Nanobody changes at an acylphosphatase interface

The target is acylphosphatase from Neoptera: MPKECSNAKLVVLEKESPTHSDEQSENTATMASREIIHVEFEVYGKVQGVFFRKNTVDQASKLKLKGWCMNTPSGTVKGAMEGDAASIREMKHWLANVGSKMSRIDKAEFRNEKSISTFTFPNFSVRH

The starting nanobody, numbered sequentially along its chain, is: QVQLVESGGGLVQAGGSLRLSCAASGNLFRIYSMGWYRQTPGSQRELVATIYAYGNNFAGNTNYVDSVKGRFTISGDNAKNTVYLQMSSLKPEDTAVYYCNLKQFNLRSVEEYNYWGQGTQVTVSS

Modelled complex:
């Protein structure tokens, strides 16, 4: 009976409420969360002519990310994004699994991920 | 901390249709996927279909195993945190126990959590 095989994979250390550290965590978390992640991306599929770049700008702005995106001659959308690690992870999920309403995402690739000390872009915009 | 309740299995003749439901409850994150796996005795559990939820909406990609493309459709109802598997043109080889699955991702700690339902039997007779 395969009823129990799923329980071995469950790793739940999260509490229902916020897993906040105490009062000193803000100082430590602030220093850790000030790290800026830079990563470059390319998204494959039906991603041109479907408002993908516009929606990428809107989503990245919502997540307070900076960077750019553009259509490529090969039919993909590529770009770069910079921001805090949690926002970068959320944006990766969006680029790989959500996109614009009319898009079909076949895959998303991420490259050159690194920590940087200062933003290199002033906002998130479309490049041409 | 997530519970999955499956329903809708049963016996159906080849060529028929069946609709499975899976309702999720508990502490759902902003990003998760739900889907269906199936298993026959003596075999490994295999993927059937998945759908992504983002910001409490089932608006992400769907994926299907090749053997069910064009016959099965996965969909979601945001208000009920429920996914459905509409199965059409059923074949005897679709006979299996179908398990609902939910995977969710903690954006802060980079942890992935995986949940399974109890399974519902689908039997397709000729």
């Amino acid at each position: 009976m395969p009823k129990e095989c799923s329980n071995a994979k469950l790793v739940v250390l999260e509490k229902e409420s916020p897993t906040h550290s105490d009062e000193q965590s803000e100082n430590t978390a602030t220093m850790a969360s000030r790290e800026i992640i830079h990563v470059e991306f390319e998204v494959y599929g039906k991603v041109q002519g479907v408002f993908f770049r516009k929606n990428t700008v809107d989503q990245a702005s919502k997540l307070k990310l900076k960077g750019w995106c553009m259509n490529t001659p090969s039919g993909t959308v590529k770009g770069a994004m910079e921001g805090d690690a949690a926002s970068i992870r959320e944006m990766k999920h969006w680029l790989a699994n959500v996109g614009s309403k009319m898009s079909r995402i076949d895959k998303a690739e991420f490259r050159n991920e690194k920590s940087i000390s200062t933003f290199t872009f002033p906002n998130f915009s479309v490049r041409h | 901390q997530v519970q999955l309740v499956e329903s809708g299995g049963g016996l159906v003749q080849a060529g028929g249709s069946l609709r499975l439901s899976c309702a999720a409850s508990g502490n759902l994150f902003r990003i998760y996927s739900m889907g269906w796996y199936r298993q026959t005795p003596g075999s490994q559990r295999e993927l059937v279909a998945t759908i992504y939820a983002y910001g409490n909406n089932f608006a992400g990609n769907t994926n299907y195993v090749d053997s069910v493309k064009g016959r099965f459709t996965i969909s979601g109802d945001n208000a009920k945190n429920t996914v459905y598997l509409q199965m059409s043109s059923l074949k005897p080889e679709d006979t299996a126990v179908y398990y609902c699955n939910l995977k969710q991702f903690n954006l802060r700690s980079v942890e992935e959590y995986n949940y399974w339902g109890q399974g519902t039997q689908v039997t397709v007779s000729s």

All structures are computed, and each shift in binding reflects a model's assessment of the predicted interface rather than a measurement.

What does F29S + R30H do in the nanobody's CDR1? F29 has no steady target contact, while R30 forms a salt bridge with target E90.

Result: Predicted affinity falls sharply, and the model finds no reliable binding arrangement. Histidine is shorter than arginine and mostly uncharged, so it probably cannot sustain the bridge, though F29S may also contribute.

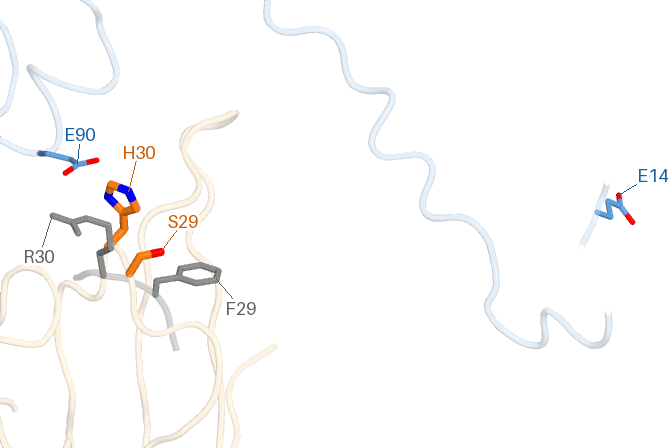
F29S + R30H is shown with target E14 and E90, with old side chains gray, new ones orange and target residues blue. Each close-up shows one of several predicted models, with close polar atoms joined by dashes; the text goes by what most predictions agree on, which may be fewer bonds.

How does Y52H + N114I fare? Y52, in CDR2, rests against target N97, and N114, in CDR3, makes no lasting contact.

Result: The variant is predicted to bind much worse and cannot be placed with confidence. A smaller, more polar ring may cover N97 poorly, but the two changes cannot be separated.

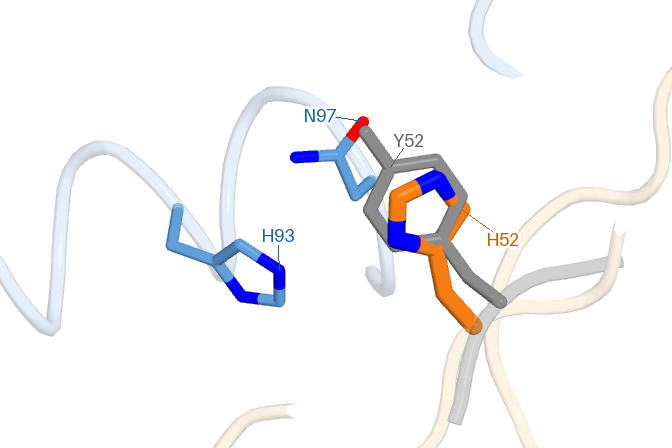
Y52H is shown with target H93 and N97.

What follows from F105W + N106D in CDR3? F105 lies against target H93, while N106 has no regular partner.

Result: Predicted affinity is about the same, and the starting design stays. The nanobody shifts, with W105 still against H93 and D106 still unengaged. Either aromatic side chain seems able to cover the histidine.

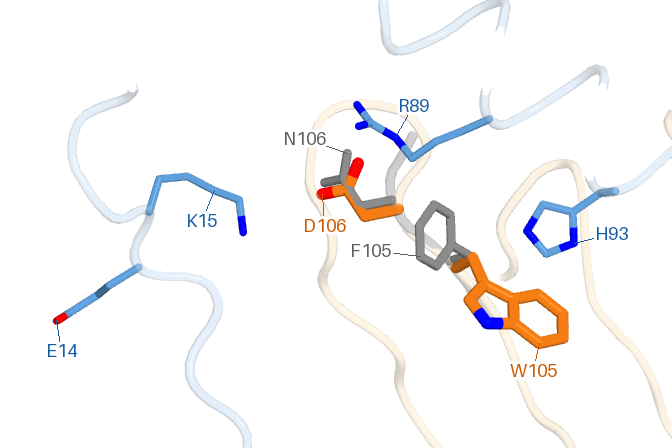
F105W + N106D is shown with target E14, K15, R89 and H93.

What about Y52F alone, which removes the hydroxyl from the ring touching target N97?

Result: The change is predicted to impair binding, and the docking becomes uncertain. Y52 makes no hydrogen bond to the target in this design, so the contacts do not explain the loss.

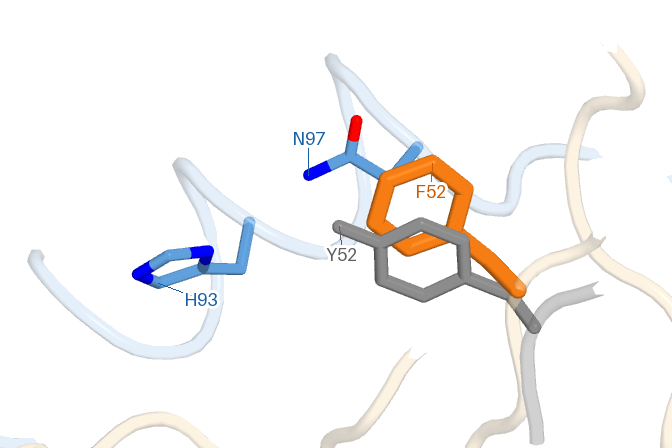
Y52F is shown with target H93 and N97.

How does Y54K affect binding? Y54, in CDR2, hydrogen-bonds to target Q59 and E90 and nestles against both, as well as W94 and V98.

Result: Predicted affinity drops steeply, with no dependable model of the complex. Lysine could in principle pair with E90, but a flexible, charged chain is probably a poor substitute for a broad ring beside nonpolar W94 and V98.

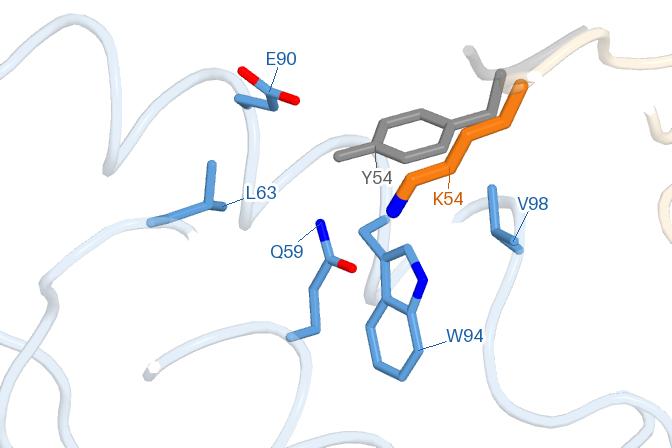
Y54K is overlaid on the earlier pose with target Q59, L63, E90, W94 and V98.

What happens with A59N? The nanobody's A59, in CDR2, only grazes target V98.

Result: This variant is predicted to bind better and becomes the best design so far. The nanobody shifts, yet N59 also just brushes V98. Its contacts do not account for the gain, which might come through the loop's shape.

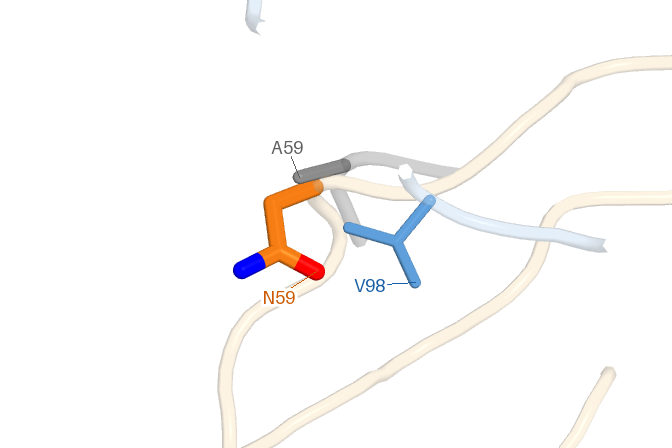
A59N is shown with target V98.

With N59 in place, what does R30Y + E112Y do? R30 pairs with target E90, and E112, in CDR3, has no stable contact.

Result: Binding is predicted to be far worse, and no trustworthy pose emerges. Tyrosine cannot form the salt bridge. Together with the histidine variant, this suggests that position 30 needs positive charge, although neither change was tested alone.

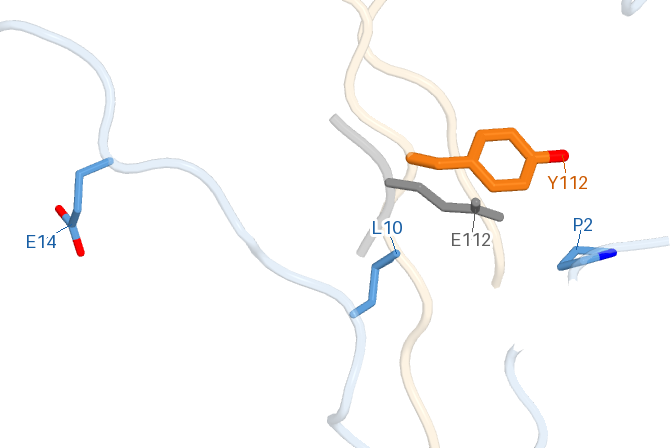
E112Y is shown with target P2, L10 and E14.

How does G55R + V110G turn out? G55, in CDR2, has no consistent contact, while V110, in CDR3, leans on target R89.

Result: Predicted affinity rises, and both changes join N59 in the best design so far. In a shifted pose, R55 forms a salt bridge with target E90, and G110 only skims R89. The added charge pairing is a plausible cause, but removing the valine may help too.

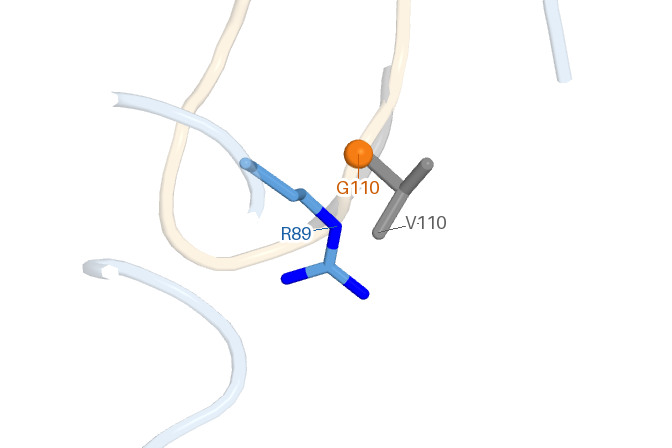
V110G is shown with target R89, with the old binder overlaid on the new pose.

What is the effect of F29Y + G110A? F29 has no steady partner on the target, and G110 lightly touches target R89.

Result: The pair is predicted to impair binding severely. The nanobody adopts a different pose, with A110 against R89 and Y29 unengaged. Added contact evidently does not guarantee a gain. Glycine may allow a useful loop shape, or F29Y may disturb CDR1.

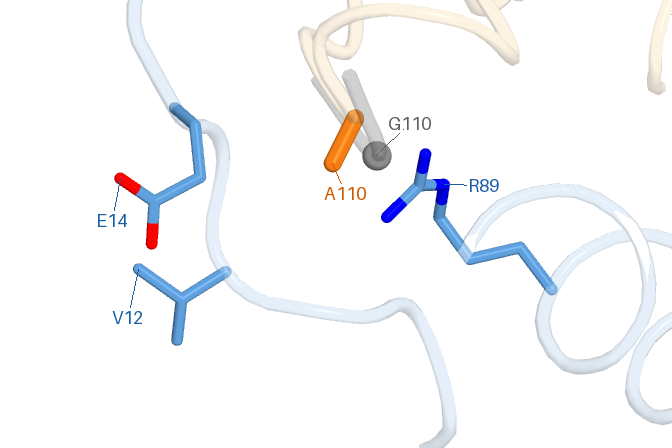
G110A is shown with target V12, E14 and R89.

What comes of Y52T + L107G? Y52 now hydrogen-bonds to target H93 and N97 and lies against both and V98. L107, in CDR3, sits against target R89 and E90, and its backbone hydrogen-bonds to R89.

Result: Predicted affinity falls a long way, and the model cannot settle on a placement. Both changes remove side-chain bulk, probably leaving the target's helical surface poorly covered.

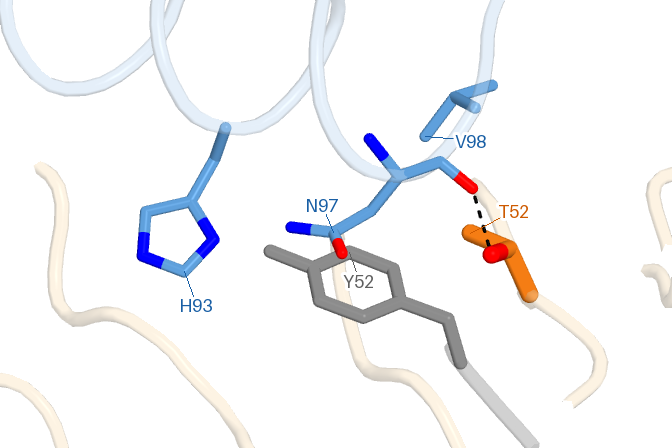
Y52T is shown with target H93, N97 and V98.

How does the design respond to I31H + R108I? I31, in CDR1, contacts target E90 and H93, while R108, in CDR3, bonds to target R89 through its backbone.

Result: It is predicted to bind much worse. I108 keeps the backbone bond, but H31 touches only H93. As the pose shifts, Y52 loses its close fit against H93 and its hydrogen bond to N97, and Y54 loses its hydrogen bond to E90. Histidine may fit poorly at 31 and unsettle CDR2, though R108I could share the blame.

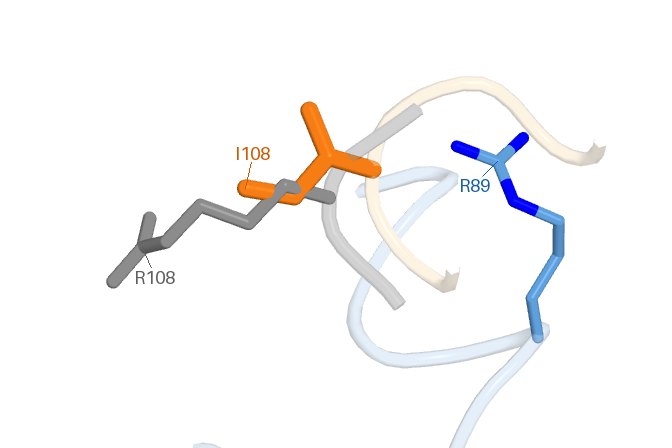
R108I is shown with target R89.

What does R55L + L107K do? R55 makes a salt bridge with target E90, and L107 lies along target R89 and E90.

Result: There is a large fall in predicted affinity, and the pose is unresolved. Leucine cannot pair with the glutamate, and lysine would bring positive charge near R89. Either could be costly.

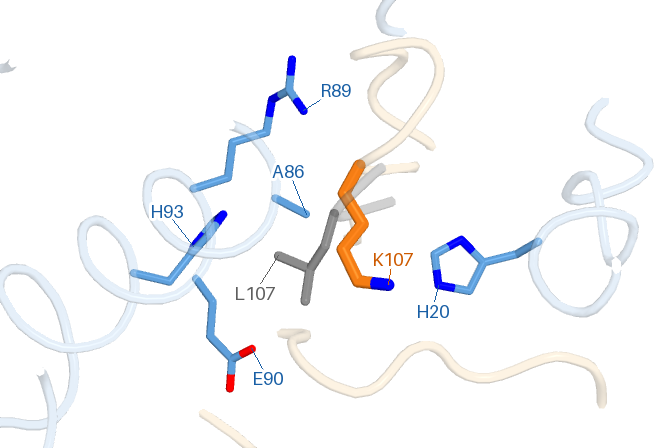
L107K is overlaid on the earlier pose with target H20, A86, R89, E90 and H93.

How does Y52F + Y115N fare? Y52 contacts target H93, N97 and V98, with hydrogen bonds to H93 and N97. Y115, in CDR3, originally touched target L10 but now has no steady contact.

Result: The pair is predicted to improve binding, and both changes enter the best design so far. The pose shifts and F52 stays against the same residues without hydrogen bonds, while N115 is unengaged. The ring seems to matter more than the hydroxyl here. Since Y52F alone lowered predicted affinity in the starting design, the gain may depend on Y115N or the changes already kept.

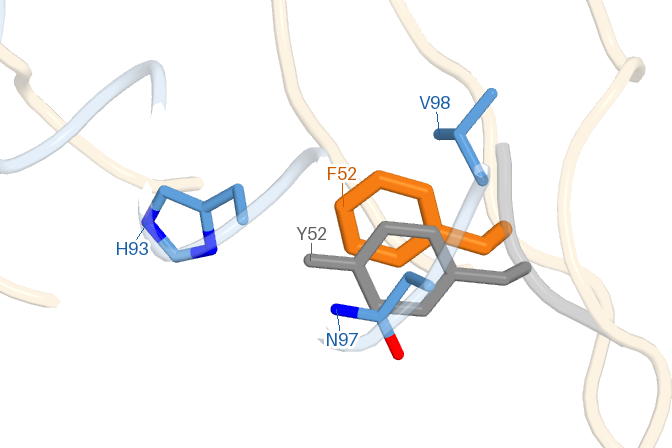
Y52F is shown with target H93, N97 and V98.

What happens with N27H + L107T? N27, in CDR1, has no regular contact, whereas L107 touches target R89 and E90.

Result: Predicted affinity declines sharply. H27 is unengaged, and T107 keeps the backbone bond and the E90 contact but no longer fits closely against R89. The pose shifts, and F52 loses its snug contact with target H93 and V98. Threonine may be too short for this spot.

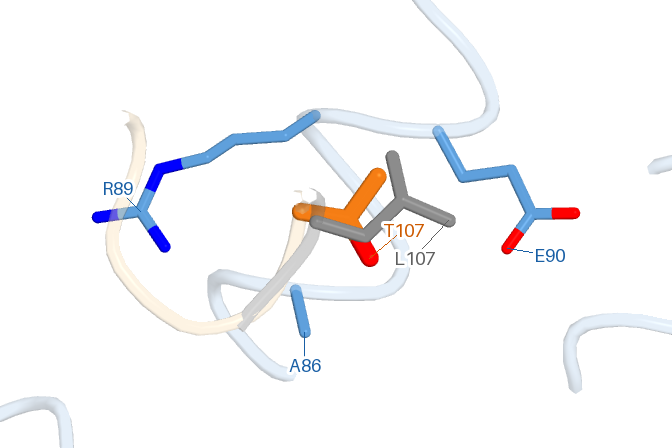
L107T is shown with target A86, R89 and E90.

What about R108G + G110V? The backbone of R108 hydrogen-bonds to target R89, which G110 merely brushes.

Result: This variant is predicted to bind far worse. G108 loses the bond and only grazes R89, and V110 finds no lasting contact. In the shifted pose, Y54 settles against target Q59, but F52 loosens from H93 and V98. Moving the glycine within CDR3 may reshape the stretch that holds R89.

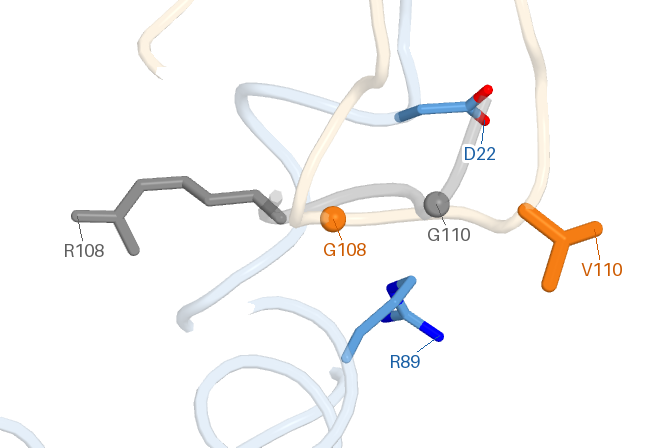
R108G + G110V is shown with target D22 and R89.

How does L107Q + S109D affect CDR3? L107 rests on target R89 and E90, while S109 lightly touches target E14 and R89.

Result: The changes are predicted to impair binding greatly, leaving no credible pose. Glutamine gives up leucine's nonpolar surface, and aspartate might be repelled by E14 even with R89 nearby.

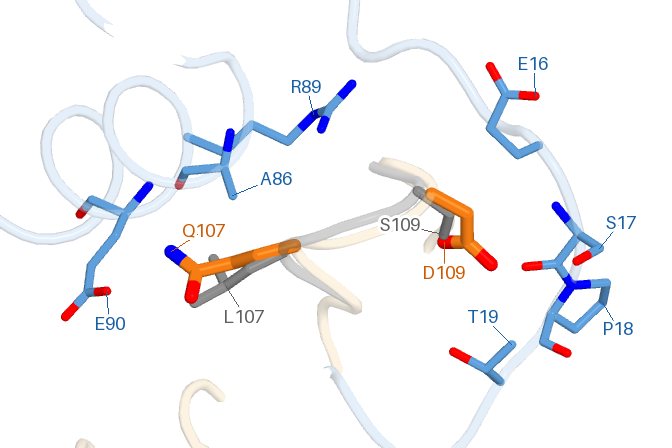
L107Q + S109D is shown with nearby target residues, including E16, A86, R89 and E90.

What follows from F29M + F105L? F29 has no stable target contact, and F105 covers target H93.

Result: Predicted affinity falls steeply. M29 is unengaged, L105 leaves H93 and just reaches R89, and F52 loses its fit against target V98 as the pose shifts. Tryptophan was tolerated at 105, so an aromatic ring may be needed. However, every variant altering F29 also fares badly, so it could be supporting CDR1.

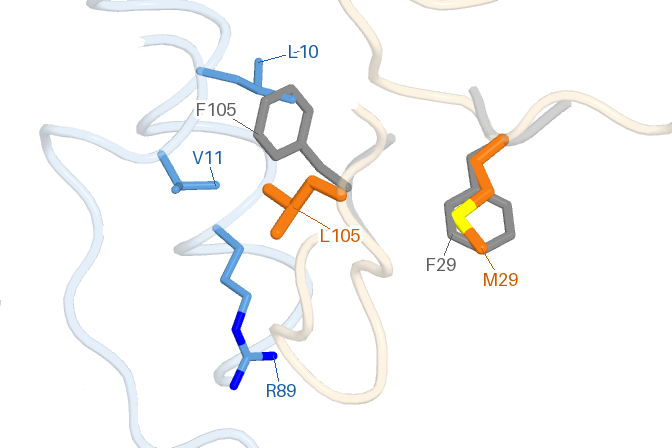
F29M + F105L is shown with target L10, V11 and R89.

What does L107Y + S109K do? L107 contacts target R89 and E90, and S109 skims target E14 and R89.

Result: The variant is predicted to bind much worse. Y107 keeps the backbone bond but lies against target A86 and E90, while K109 grazes E16 and R89. The pose shifts: Y54 closes against Q59, but F52 loosens from V98 and R55 loses its salt bridge to E90. The bulkier side chains may push the nanobody out of position.

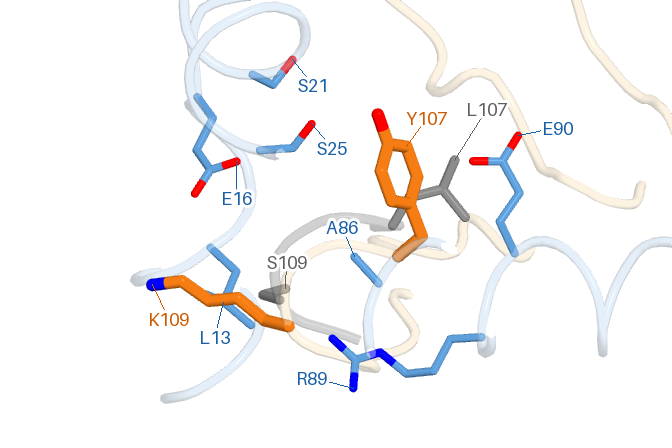
L107Y + S109K is shown with nearby target residues, including E16, A86, R89 and E90.

The best design overall carries Y52F + G55R + A59N + V110G + Y115N. It has a confidently modelled interface and is predicted to bind far better than the starting design.

Its sequence is: QVQLVESGGGLVQAGGSLRLSCAASGNLFRIYSMGWYRQTPGSQRELVATIFAYRNNFNGNTNYVDSVKGRFTISGDNAKNTVYLQMSSLKPEDTAVYYCNLKQFNLRSGEEYNNWGQGTQVTVSS

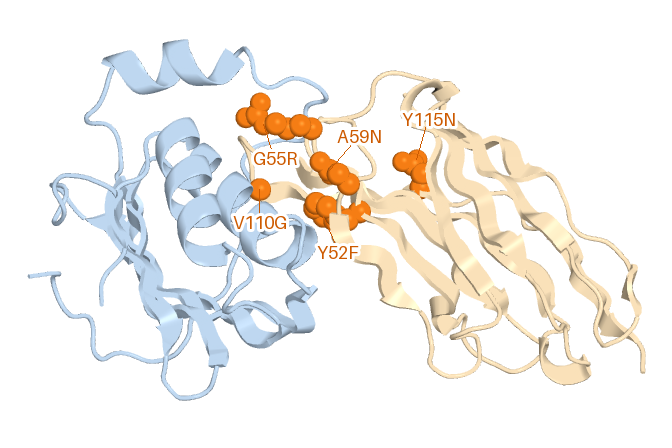
The final complex has the target in pale blue and the nanobody in pale orange, with side chains that differ from the start as orange spheres.

The predictions favor a binder that covers the target's helical surface from R89 to V98. Target E90 is best met by positive charge, from nanobody R30 and R55, with nonpolar I31 alongside. Aromatic rings suit the rest: Y54 against W94 and V98, hydrogen-bonding to Q59 and E90; F52 against H93, N97 and V98; and phenylalanine or tryptophan at 105 against H93. Backbone hydrogen bonds from L107 and R108 hold target R89, while framework N61 bonds to the target backbone at A96 and N97.

The predictions also favor leucine at 107, asparagine at 59 and, tentatively, glycine at 110. They argue against removing either arginine that pairs with E90, putting small or polar groups in place of the rings, making 107 smaller, larger or more polar, adding charge at 109, or altering F29. Most of these cautions come from paired changes, so they are less certain than the case against Y54K.